# Reading a nanobody interface with an SLH domain-containing protein

Target, an SLH domain-containing protein from Bacillota (possibly a single domain of it): MTRLEIAKLLAYIANEMGMNISEFEIVNYNDIEQVAENEKPYIYIAADKGFIKGDGLNFKPFDYCTYQEAYIILYRFYNSL

Starting binder, a nanobody (VHH): EVQLVESGGGLVQTGDSLRLSCAASGSTFGIDFMAWFRQAPGKQRELVARVFKDGKTKYADFAKVRFTISRDTAKQTVYLQMSSLRPEDTAVYYCAVLKGLTFYWGQGTQVTVSS

Structure prediction before any mutation:
């Protein structure tokens, strides 16, 4: 799964579990211009809620996650519930 | 299945005021917030302001002083009052709605501020 795909999945799960995901900071990452406008909210939610961290400039939405990265992402997600 | 129609854009002078309107129709139950974004040529689309279903508002730093977002819930209409307009405010202004996890977008309205 790409980082964008994981962000989308986690936003859906967080919403179903009752987290308030509608209030988030919007950050113009340098590398998200090619992301569809209707998918950018998943990036903003994941970064704001701390599920998936960018480096302040880039989010890397199309990079694939390693298993190690996926475990870190799930750990962050679990601790944010 | 939310349709958004913007209006109120145009050509104005530096220092002028302008009021944008956006009417939402269709499946409007469950809207979390309504918002205005803008996109200047060659730039990414950026948030200007949001109004949430409980009436709370949030603004981008550049908009806090000069712009006011408001909502008429009966008409499902959001407004952006822009004052003390400057050439750097020139952009296409887009209405947006967050419903569930989906953004819905209007077609945009051009605002041009001449010096």
């Amino acid at each position: 799964m790409t980082r964008l795909e994981i962000a989308k999945l986690l936003a859906y799960i967080a919403n179903e579990m009752g987290m308030n995901i509608s209030e988030f900071e919007i950050v113009n990452y340098n590398d998200i211009e090619q992301v569809a406008e209707n998918e950018k909210p998943y990036i903003y939610i994941a970064a704001d809620k701390g599920f998936i961290k960018g480096d302040g400039l880039n989010f890397k939405p199309f990079d694939y996650c390693t298993y190690q990265e996926a475990y870190i992402i799930l750990y962050r997600f679990y601790n944010s519930l | 299945e939310v349709q958004l129609v913007e209006s109120g854009g145009g050509l104005v002078q530096t220092g002028d005021s302008l009021r944008l309107s956006c009417a939402a129709s269709g499946s409007t139950f469950g809207i979390d917030f309504m918002a205005w974004f803008r996109q200047a040529p060659g730039k990414q689309r950026e948030l200007v302001a949001r109004v949430f279903k409980d009436g709370k508002t949030k603004y981008a730093d550049f908009a806090k002083v000069r712009f006011t977002i408001s909502r008429d819930t009966a008409k499902q209409t959001v407004y952006l009052q822009m004052s003390s307009l400057r050439p750097e405010d020139t952009a296409v202004y887009y209405c947006a709605v967050l419903k569930g996890l989906t953004f819905y977008w209007g077609q945009g309205t051009q605002v041009t501020v001449s010096s």

Residues are numbered sequentially along each chain, not by an antibody scheme. All structures and outcomes here are computed predictions, not laboratory measurements.

The target site has two main parts. A loop from Ile21 to Ile26 combines greasy side chains with the acidic Glu23 and Glu25, and faces much of the binder's CDR1 and CDR2. A helical surface including Ala11, Tyr12, Asn15, Pro41 and Tyr42 meets CDR3. The binder's framework also reaches the target's Ile26, Tyr29, Glu33 and Glu37.

Each candidate adds binder mutations to the current lead, initially the starting design, and is compared with it.

## 1. D32L and L101I

Is predicted binding to the target diminished in the D32L, L101I variant?

Result: Yes, diminished. In the lead, CDR1's Asp32 rests against target Ser22. CDR3's Leu101 nestles among target Ala11, Tyr12, Asn15 and Ile21 while its backbone hydrogen-bonds to Tyr42. The candidate trades a charge for a greasy group and moves the branch point of side chain 101. It has no reliable pose, so neither mutation can be singled out.

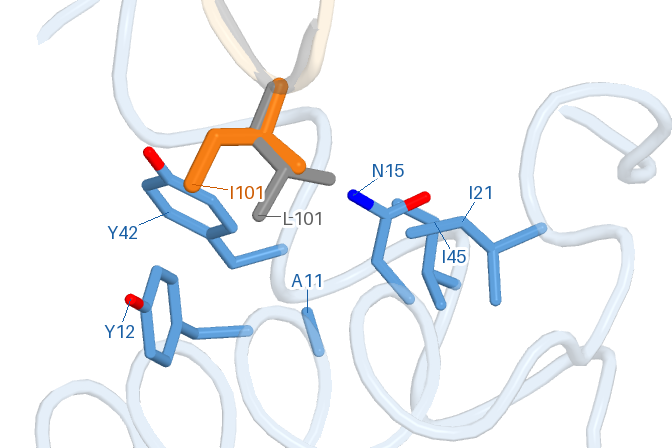
L101I laid onto the lead's pose near target Tyr12, Asn15, Ile21 and Tyr42, with the old side chain gray, the new one orange and target residues blue. These views use one predicted model apiece and draw its polar contacts as dashes; some don't hold up in repeat predictions, and the text doesn't count them.

## 2. D32L and K58N

What do D32L and K58N do to the modelled strength of the complex?

Result: They weaken it, and the binder cannot be placed with confidence. CDR2's Lys58 forms a salt bridge with target Glu23, which a shorter, neutral asparagine cannot reproduce. Leucine beside the target's polar Ser22 may also cost something.

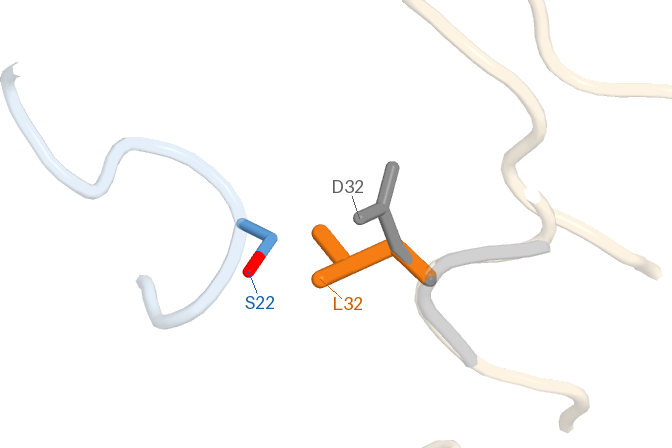
D32L beside target Ser22, overlaid on the lead's pose.

## 3. F33Q and K56Y

How would you evaluate the effect of F33Q and K56Y on predicted affinity?

Result: Predicted affinity decreases. CDR1's Phe33 lies against target Ser22 and Phe24, and CDR2's Lys56 makes another salt bridge to Glu23. Glutamine gives up the aromatic face and tyrosine the positive charge. Either loss could explain why no dependable pose emerges.

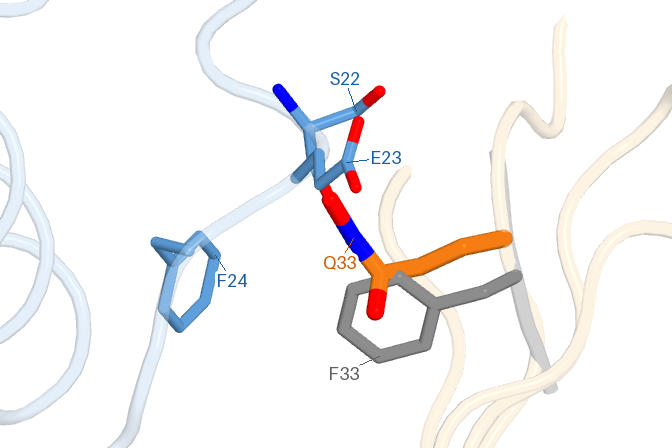
F33Q with target Ser22, Glu23 and Phe24.

## 4. D32Y and F33Y

How would binding be expected to shift if the binder took on D32Y and F33Y?

Result: It would likely weaken. These CDR1 neighbours both touch target Ser22 in the lead. Tyrosine adds considerable bulk at 32 and a hydroxyl at 33, near target Phe24. Crowding is plausible, though the modelled placement is too uncertain to show it.

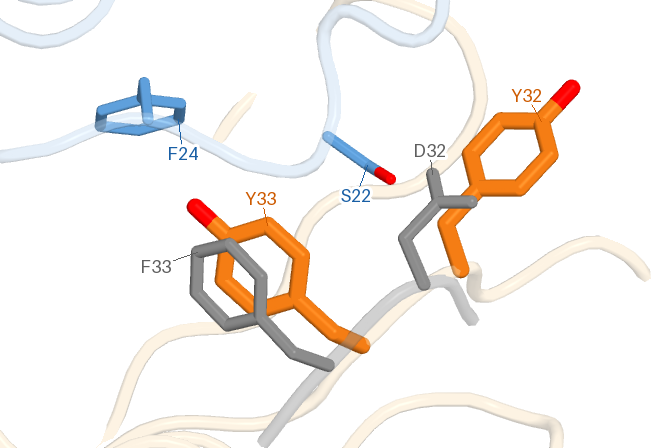
D32Y and F33Y beside target Ser22 and Phe24.

## 5. K56N and L98I

Do K56N and L98I reduce the binder's predicted affinity?

Result: Yes, they reduce it in the model, leaving no trustworthy pose. Asparagine removes the charge that binder Lys56 offers target Glu23. In CDR3, Leu98 touches target Ser22, and isoleucine, branching nearer the backbone, may fit there less well. The starting design remains the lead.

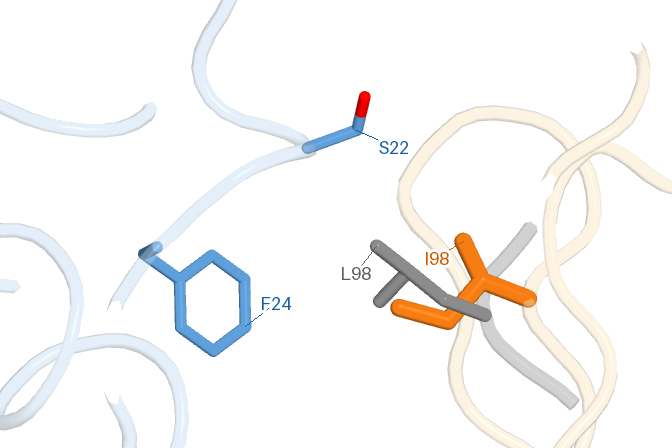
L98I superimposed on the lead's pose near target Ser22 and Phe24.

## 6. F33L and L101I

Is predicted binding diminished in the F33L, L101I variant?

Result: No, it is essentially undiminished. Binder Leu33 loses target Phe24 and only grazes Ser22, which binder Asp32 no longer touches. Ile101 keeps its predecessor's contacts except target Ala11.

Gains elsewhere may compensate: binder Phe52 reaches target Ser22, and binder Phe103 adds target Tyr42 and Ile45. Both mutations are tolerated in this pairing, but neither is carried forward.

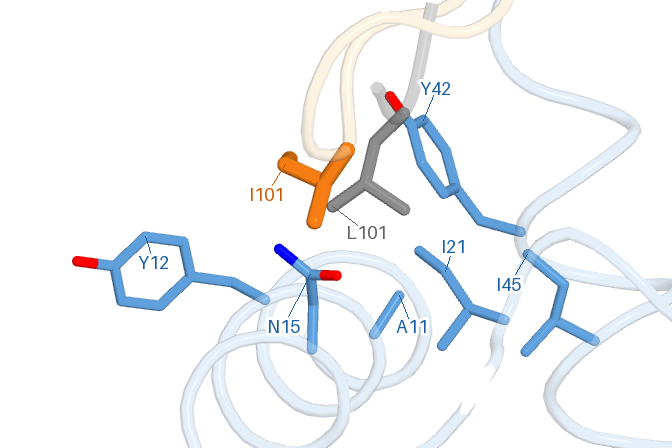
L101I among target Ala11, Tyr12, Asn15, Ile21, Tyr42 and Ile45.

## 7. G100S and L101I

What do G100S and L101I do to the modelled strength of the complex?

Result: They strengthen it in the model. CDR3's Gly100 has no lasting target contact, while Ser100 just brushes target Asn15. Ile101 keeps target Ala11, Tyr12, Asn15 and Ile21, and packs against Tyr42 in place of the backbone hydrogen bond. Binder Leu98 gains target Phe24, and the backbone of framework Arg45 hydrogen-bonds to target Asn28.

Serine is less flexible than glycine and may steady CDR3, although its contribution is not isolated. Both mutations enter the current lead.

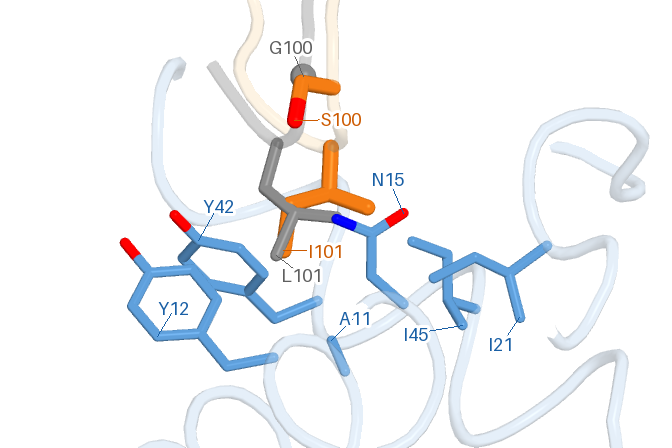
G100S and L101I near target Tyr12, Asn15, Ile21 and Tyr42.

## 8. F52Q and I101M

How would you evaluate the effect of F52Q and I101M on predicted affinity?

Result: Predicted affinity decreases sharply, with no credible pose. CDR2's Phe52 lays its ring against target Glu23, and glutamine offers no such flat surface. Methionine keeps position 101 hydrophobic, but its flexible, unbranched chain may fill the space by target Tyr12 and Ile21 less snugly.

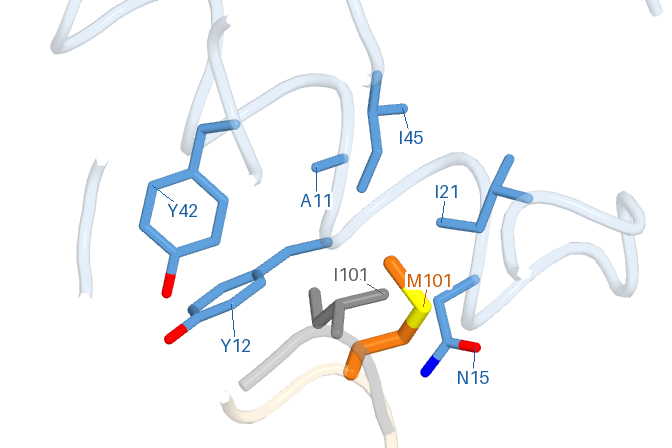
I101M placed on the lead's pose among target Tyr12, Asn15, Ile21 and Tyr42.

## 9. I101L and F103M

How would binding be expected to shift with I101L and F103M?

Result: It would probably not shift. Binder Leu101 packs into the same site and restores the backbone hydrogen bond to target Tyr42. CDR3's Met103 covers target Pro41 as phenylalanine does, suggesting that this contact needs no ring. Binder Leu98 slips off target Ser22, and the current lead stays unchanged.

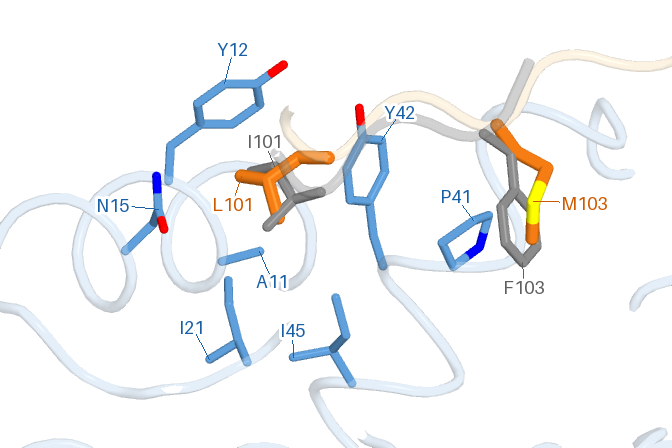
I101L and F103M with target Tyr12, Ile21, Pro41 and Tyr42.

## 10. D32S and F103T

Do D32S and F103T reduce the binder's predicted affinity?

Result: Yes, the predicted reduction is large, and no convincing pose remains. Serine keeps binder position 32 polar beside target Ser22 but is shorter and uncharged. Threonine at 103 brings a hydroxyl toward the nonpolar ring of target Pro41. Either could be responsible.

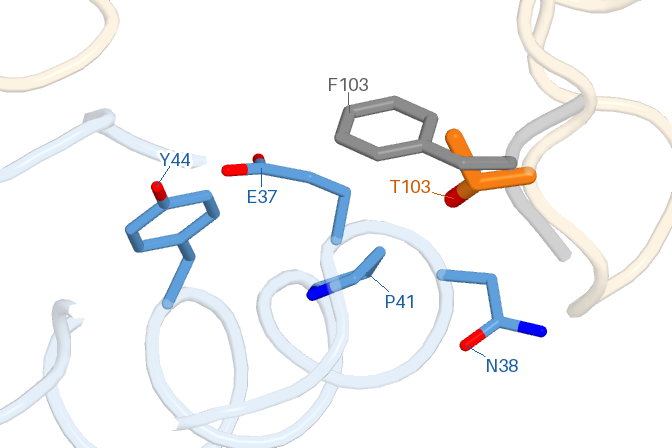
F103T overlaid on the lead's pose near target Glu37, Asn38, Pro41 and Tyr44.

## 11. L98F and F103V

Is predicted binding diminished in the L98F, F103V variant?

Result: No; it is predicted to be enhanced. Binder Phe98 keeps leucine's contacts with target Ser22 and Phe24, now offering an aromatic partner to the latter. The smaller Val103 retains target Pro41 and adds Asn38. Framework Trp105 gains a hydrogen bond to that same Asn38, and the backbone of binder Ile101 gains one to target Tyr42.

Moving bulk from 103 to 98 may let CDR3 settle more closely. Valine also resembles the threonine of candidate 10 in shape, hinting that nonpolar character matters, though the partner mutations differ. Both mutations join the current lead.

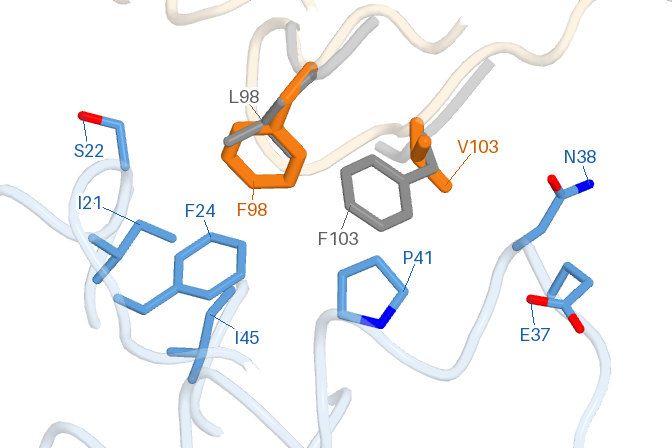
L98F and F103V with target Ser22, Phe24, Asn38 and Pro41.

## 12. D32L and K56R

What do D32L and K56R do to the modelled strength of the complex?

Result: They weaken it greatly, and the predicted placement becomes unreliable. Arginine preserves the charge that binder Lys56 presents to target Glu23, but has a broader tip. Replacing binder Asp32, beside target Ser22, again accompanies a decline, so arginine is not necessarily the cause.

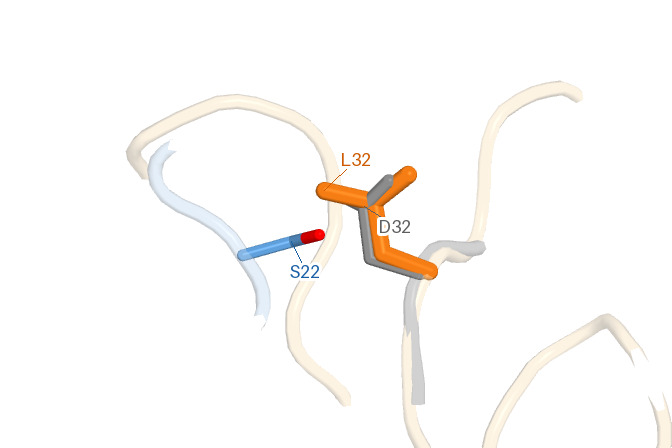
D32L laid onto the lead's pose next to target Ser22.

## 13. R50D and F52L

How would you evaluate the effect of R50D and F52L on predicted affinity?

Result: Predicted affinity decreases steeply, with no secure pose. CDR2's Arg50 hydrogen-bonds to the backbone of target Phe24 and lies against Ile26. Aspartate cannot donate that bond and brings negative charge toward an acidic loop. Leucine at 52 also removes the ring covering target Glu23.

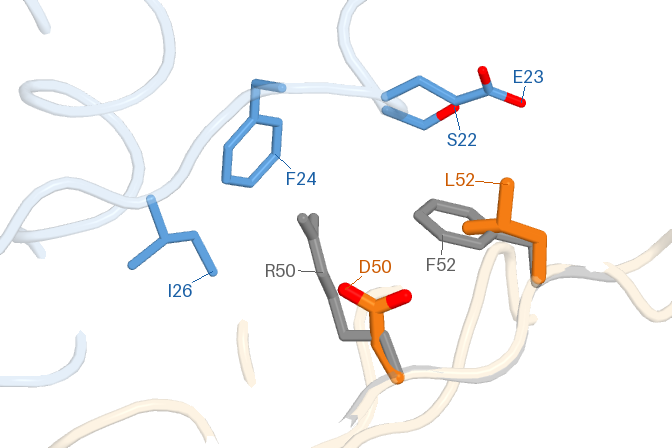
R50D and F52L superimposed on the lead's pose by target Ser22, Glu23, Phe24 and Ile26.

## 14. F29S and T57L

How would binding be expected to shift with F29S and T57L?

Result: It would probably strengthen. Neither binder position, 29 in CDR1 or 57 in CDR2, touches the target consistently before or after. Elsewhere, binder Lys58 regains a salt bridge to target Glu23 that had lapsed, and binder Asp54 no longer sits close to that like-charged residue. Binder Phe98 loses target Ser22.

The mutations may reposition the loops for better charge pairing, but the contacts do not show how. Both are carried into the current lead.

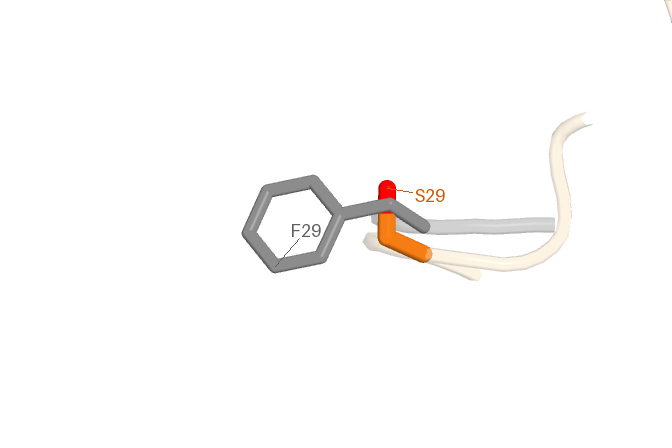
F29S, with no target residue close enough to be drawn.

## 15. K58R and I101F

Do K58R and I101F reduce the binder's predicted affinity?

Result: Yes, they reduce it severely in the model, which finds no dependable pose. Binder Lys58 now bridges both target Glu23 and Glu25, and arginine keeps the charge with a different geometry. Phenylalanine may be too large for the space binder Ile101 fills beside target Tyr12, Asn15 and Ile21.

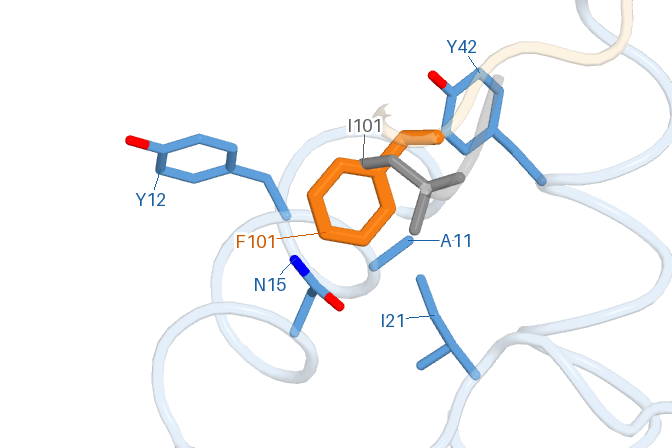
I101F among target Ala11, Tyr12, Asn15, Ile21 and Tyr42.

## 16. R50L and F52N

Is predicted binding diminished in the R50L, F52N variant?

Result: Yes, greatly diminished, with the binder's position left uncertain. Leucine could still offer greasy contact to target Ile26, but cannot make binder Arg50's hydrogen bond to the target's Phe24 backbone. Asparagine, like the other replacements at 52, lacks a ring to lay against target Glu23.

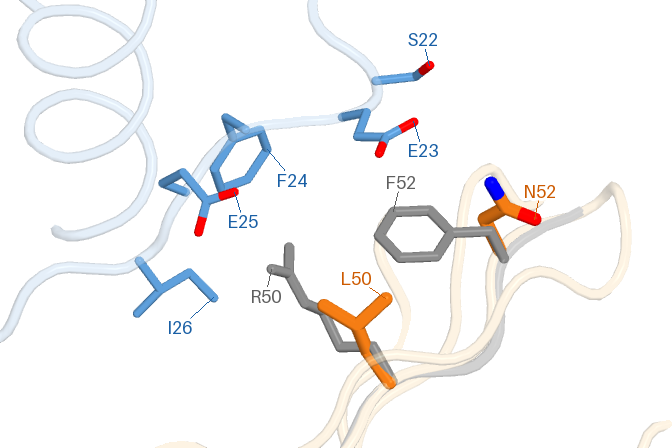
R50L and F52N placed on the lead's pose along target Glu23, Phe24, Glu25 and Ile26.

## 17. F33L and R50Y

What do F33L and R50Y do to the modelled strength of the complex?

Result: They weaken it substantially, and no reliable pose is predicted. Binder Phe33 and Arg50 both engage target Phe24. Tyrosine can donate a hydrogen bond but lacks arginine's charge and flexibility. Because F33L is tolerated in candidate 6, R50Y is the likelier cause, although the lead has since changed.

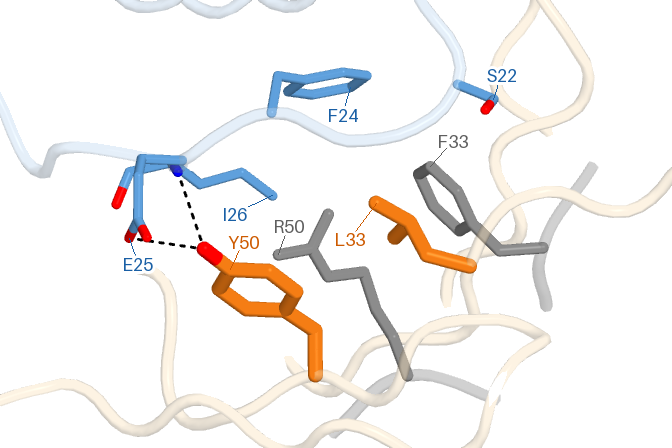
F33L and R50Y with target Ser22, Phe24, Glu25 and Ile26.

## 18. F98A and V103G

How would you evaluate the effect of F98A and V103G on predicted affinity?

Result: Predicted affinity decreases sharply, leaving the pose in doubt. Binder Phe98 meets target Phe24, while Val103 covers target Asn38 and Pro41. Alanine and glycine strip away most of that packing surface, and glycine may also loosen CDR3.

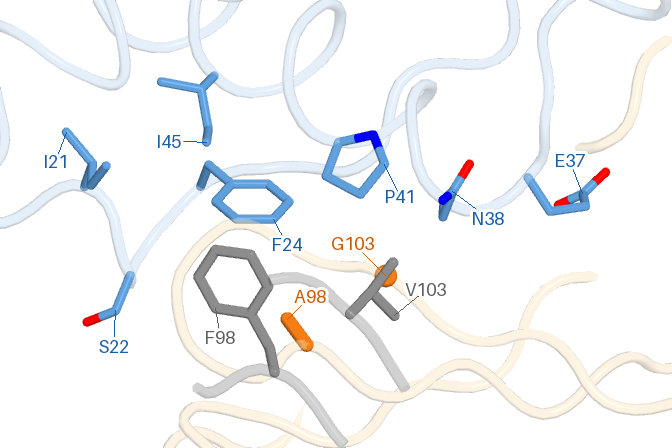
F98A and V103G near target Phe24, Asn38 and Pro41.

## The final design

The best design overall is candidate 14, carrying F29S, T57L, L98F, G100S, L101I and F103V. Its interface is modelled with confidence, and its predicted binding is far better than the starting design's.

Final sequence: EVQLVESGGGLVQTGDSLRLSCAASGSTSGIDFMAWFRQAPGKQRELVARVFKDGKLKYADFAKVRFTISRDTAKQTVYLQMSSLRPEDTAVYYCAVFKSITVYWGQGTQVTVSS

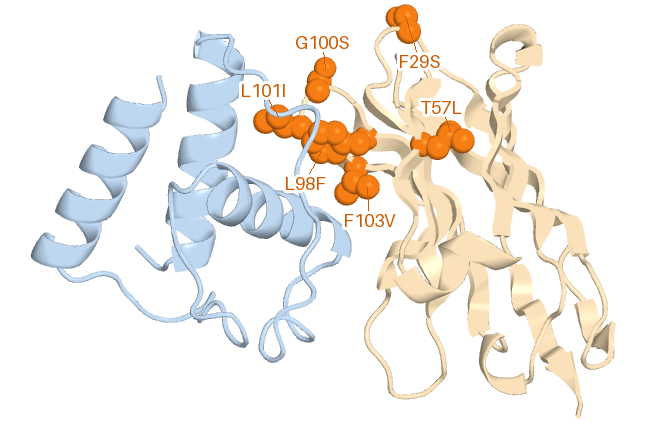
The final complex, with the target pale blue, the binder pale orange and side chains that differ from the start shown as orange spheres.

## What this target wants from a binder

Because mutations come in pairs, preferences at single positions remain inferences.

Along the target's acidic loop, the predictions favor binder lysines at 56 and 58 for Glu23 and Glu25, Arg50 for the Phe24 backbone and Ile26, and Phe52 against Glu23. They also favor keeping Asp32 beside target Ser22 and flanking target Phe24 with Phe33 and Phe98, although leucine can serve at 33 or 98.

On the helical surface, they favor isoleucine or leucine at binder position 101, against target Tyr12, Asn15 and Ile21. Position 103 suits a nonpolar side chain over target Pro41, with valine also reaching Asn38. Binder framework residues Gln44, Arg45, Leu47 and Trp105 complete the interface, though none is varied. Ser29, Leu57 and Ser100 accompany predicted gains with little or no direct contact.

The predictions argue against replacing the binder's Asp32, Arg50, Phe52 or either of those lysines, even with arginine. They also disfavor glutamine or tyrosine at 33, isoleucine or alanine at 98, methionine or phenylalanine at 101, and threonine or glycine at 103.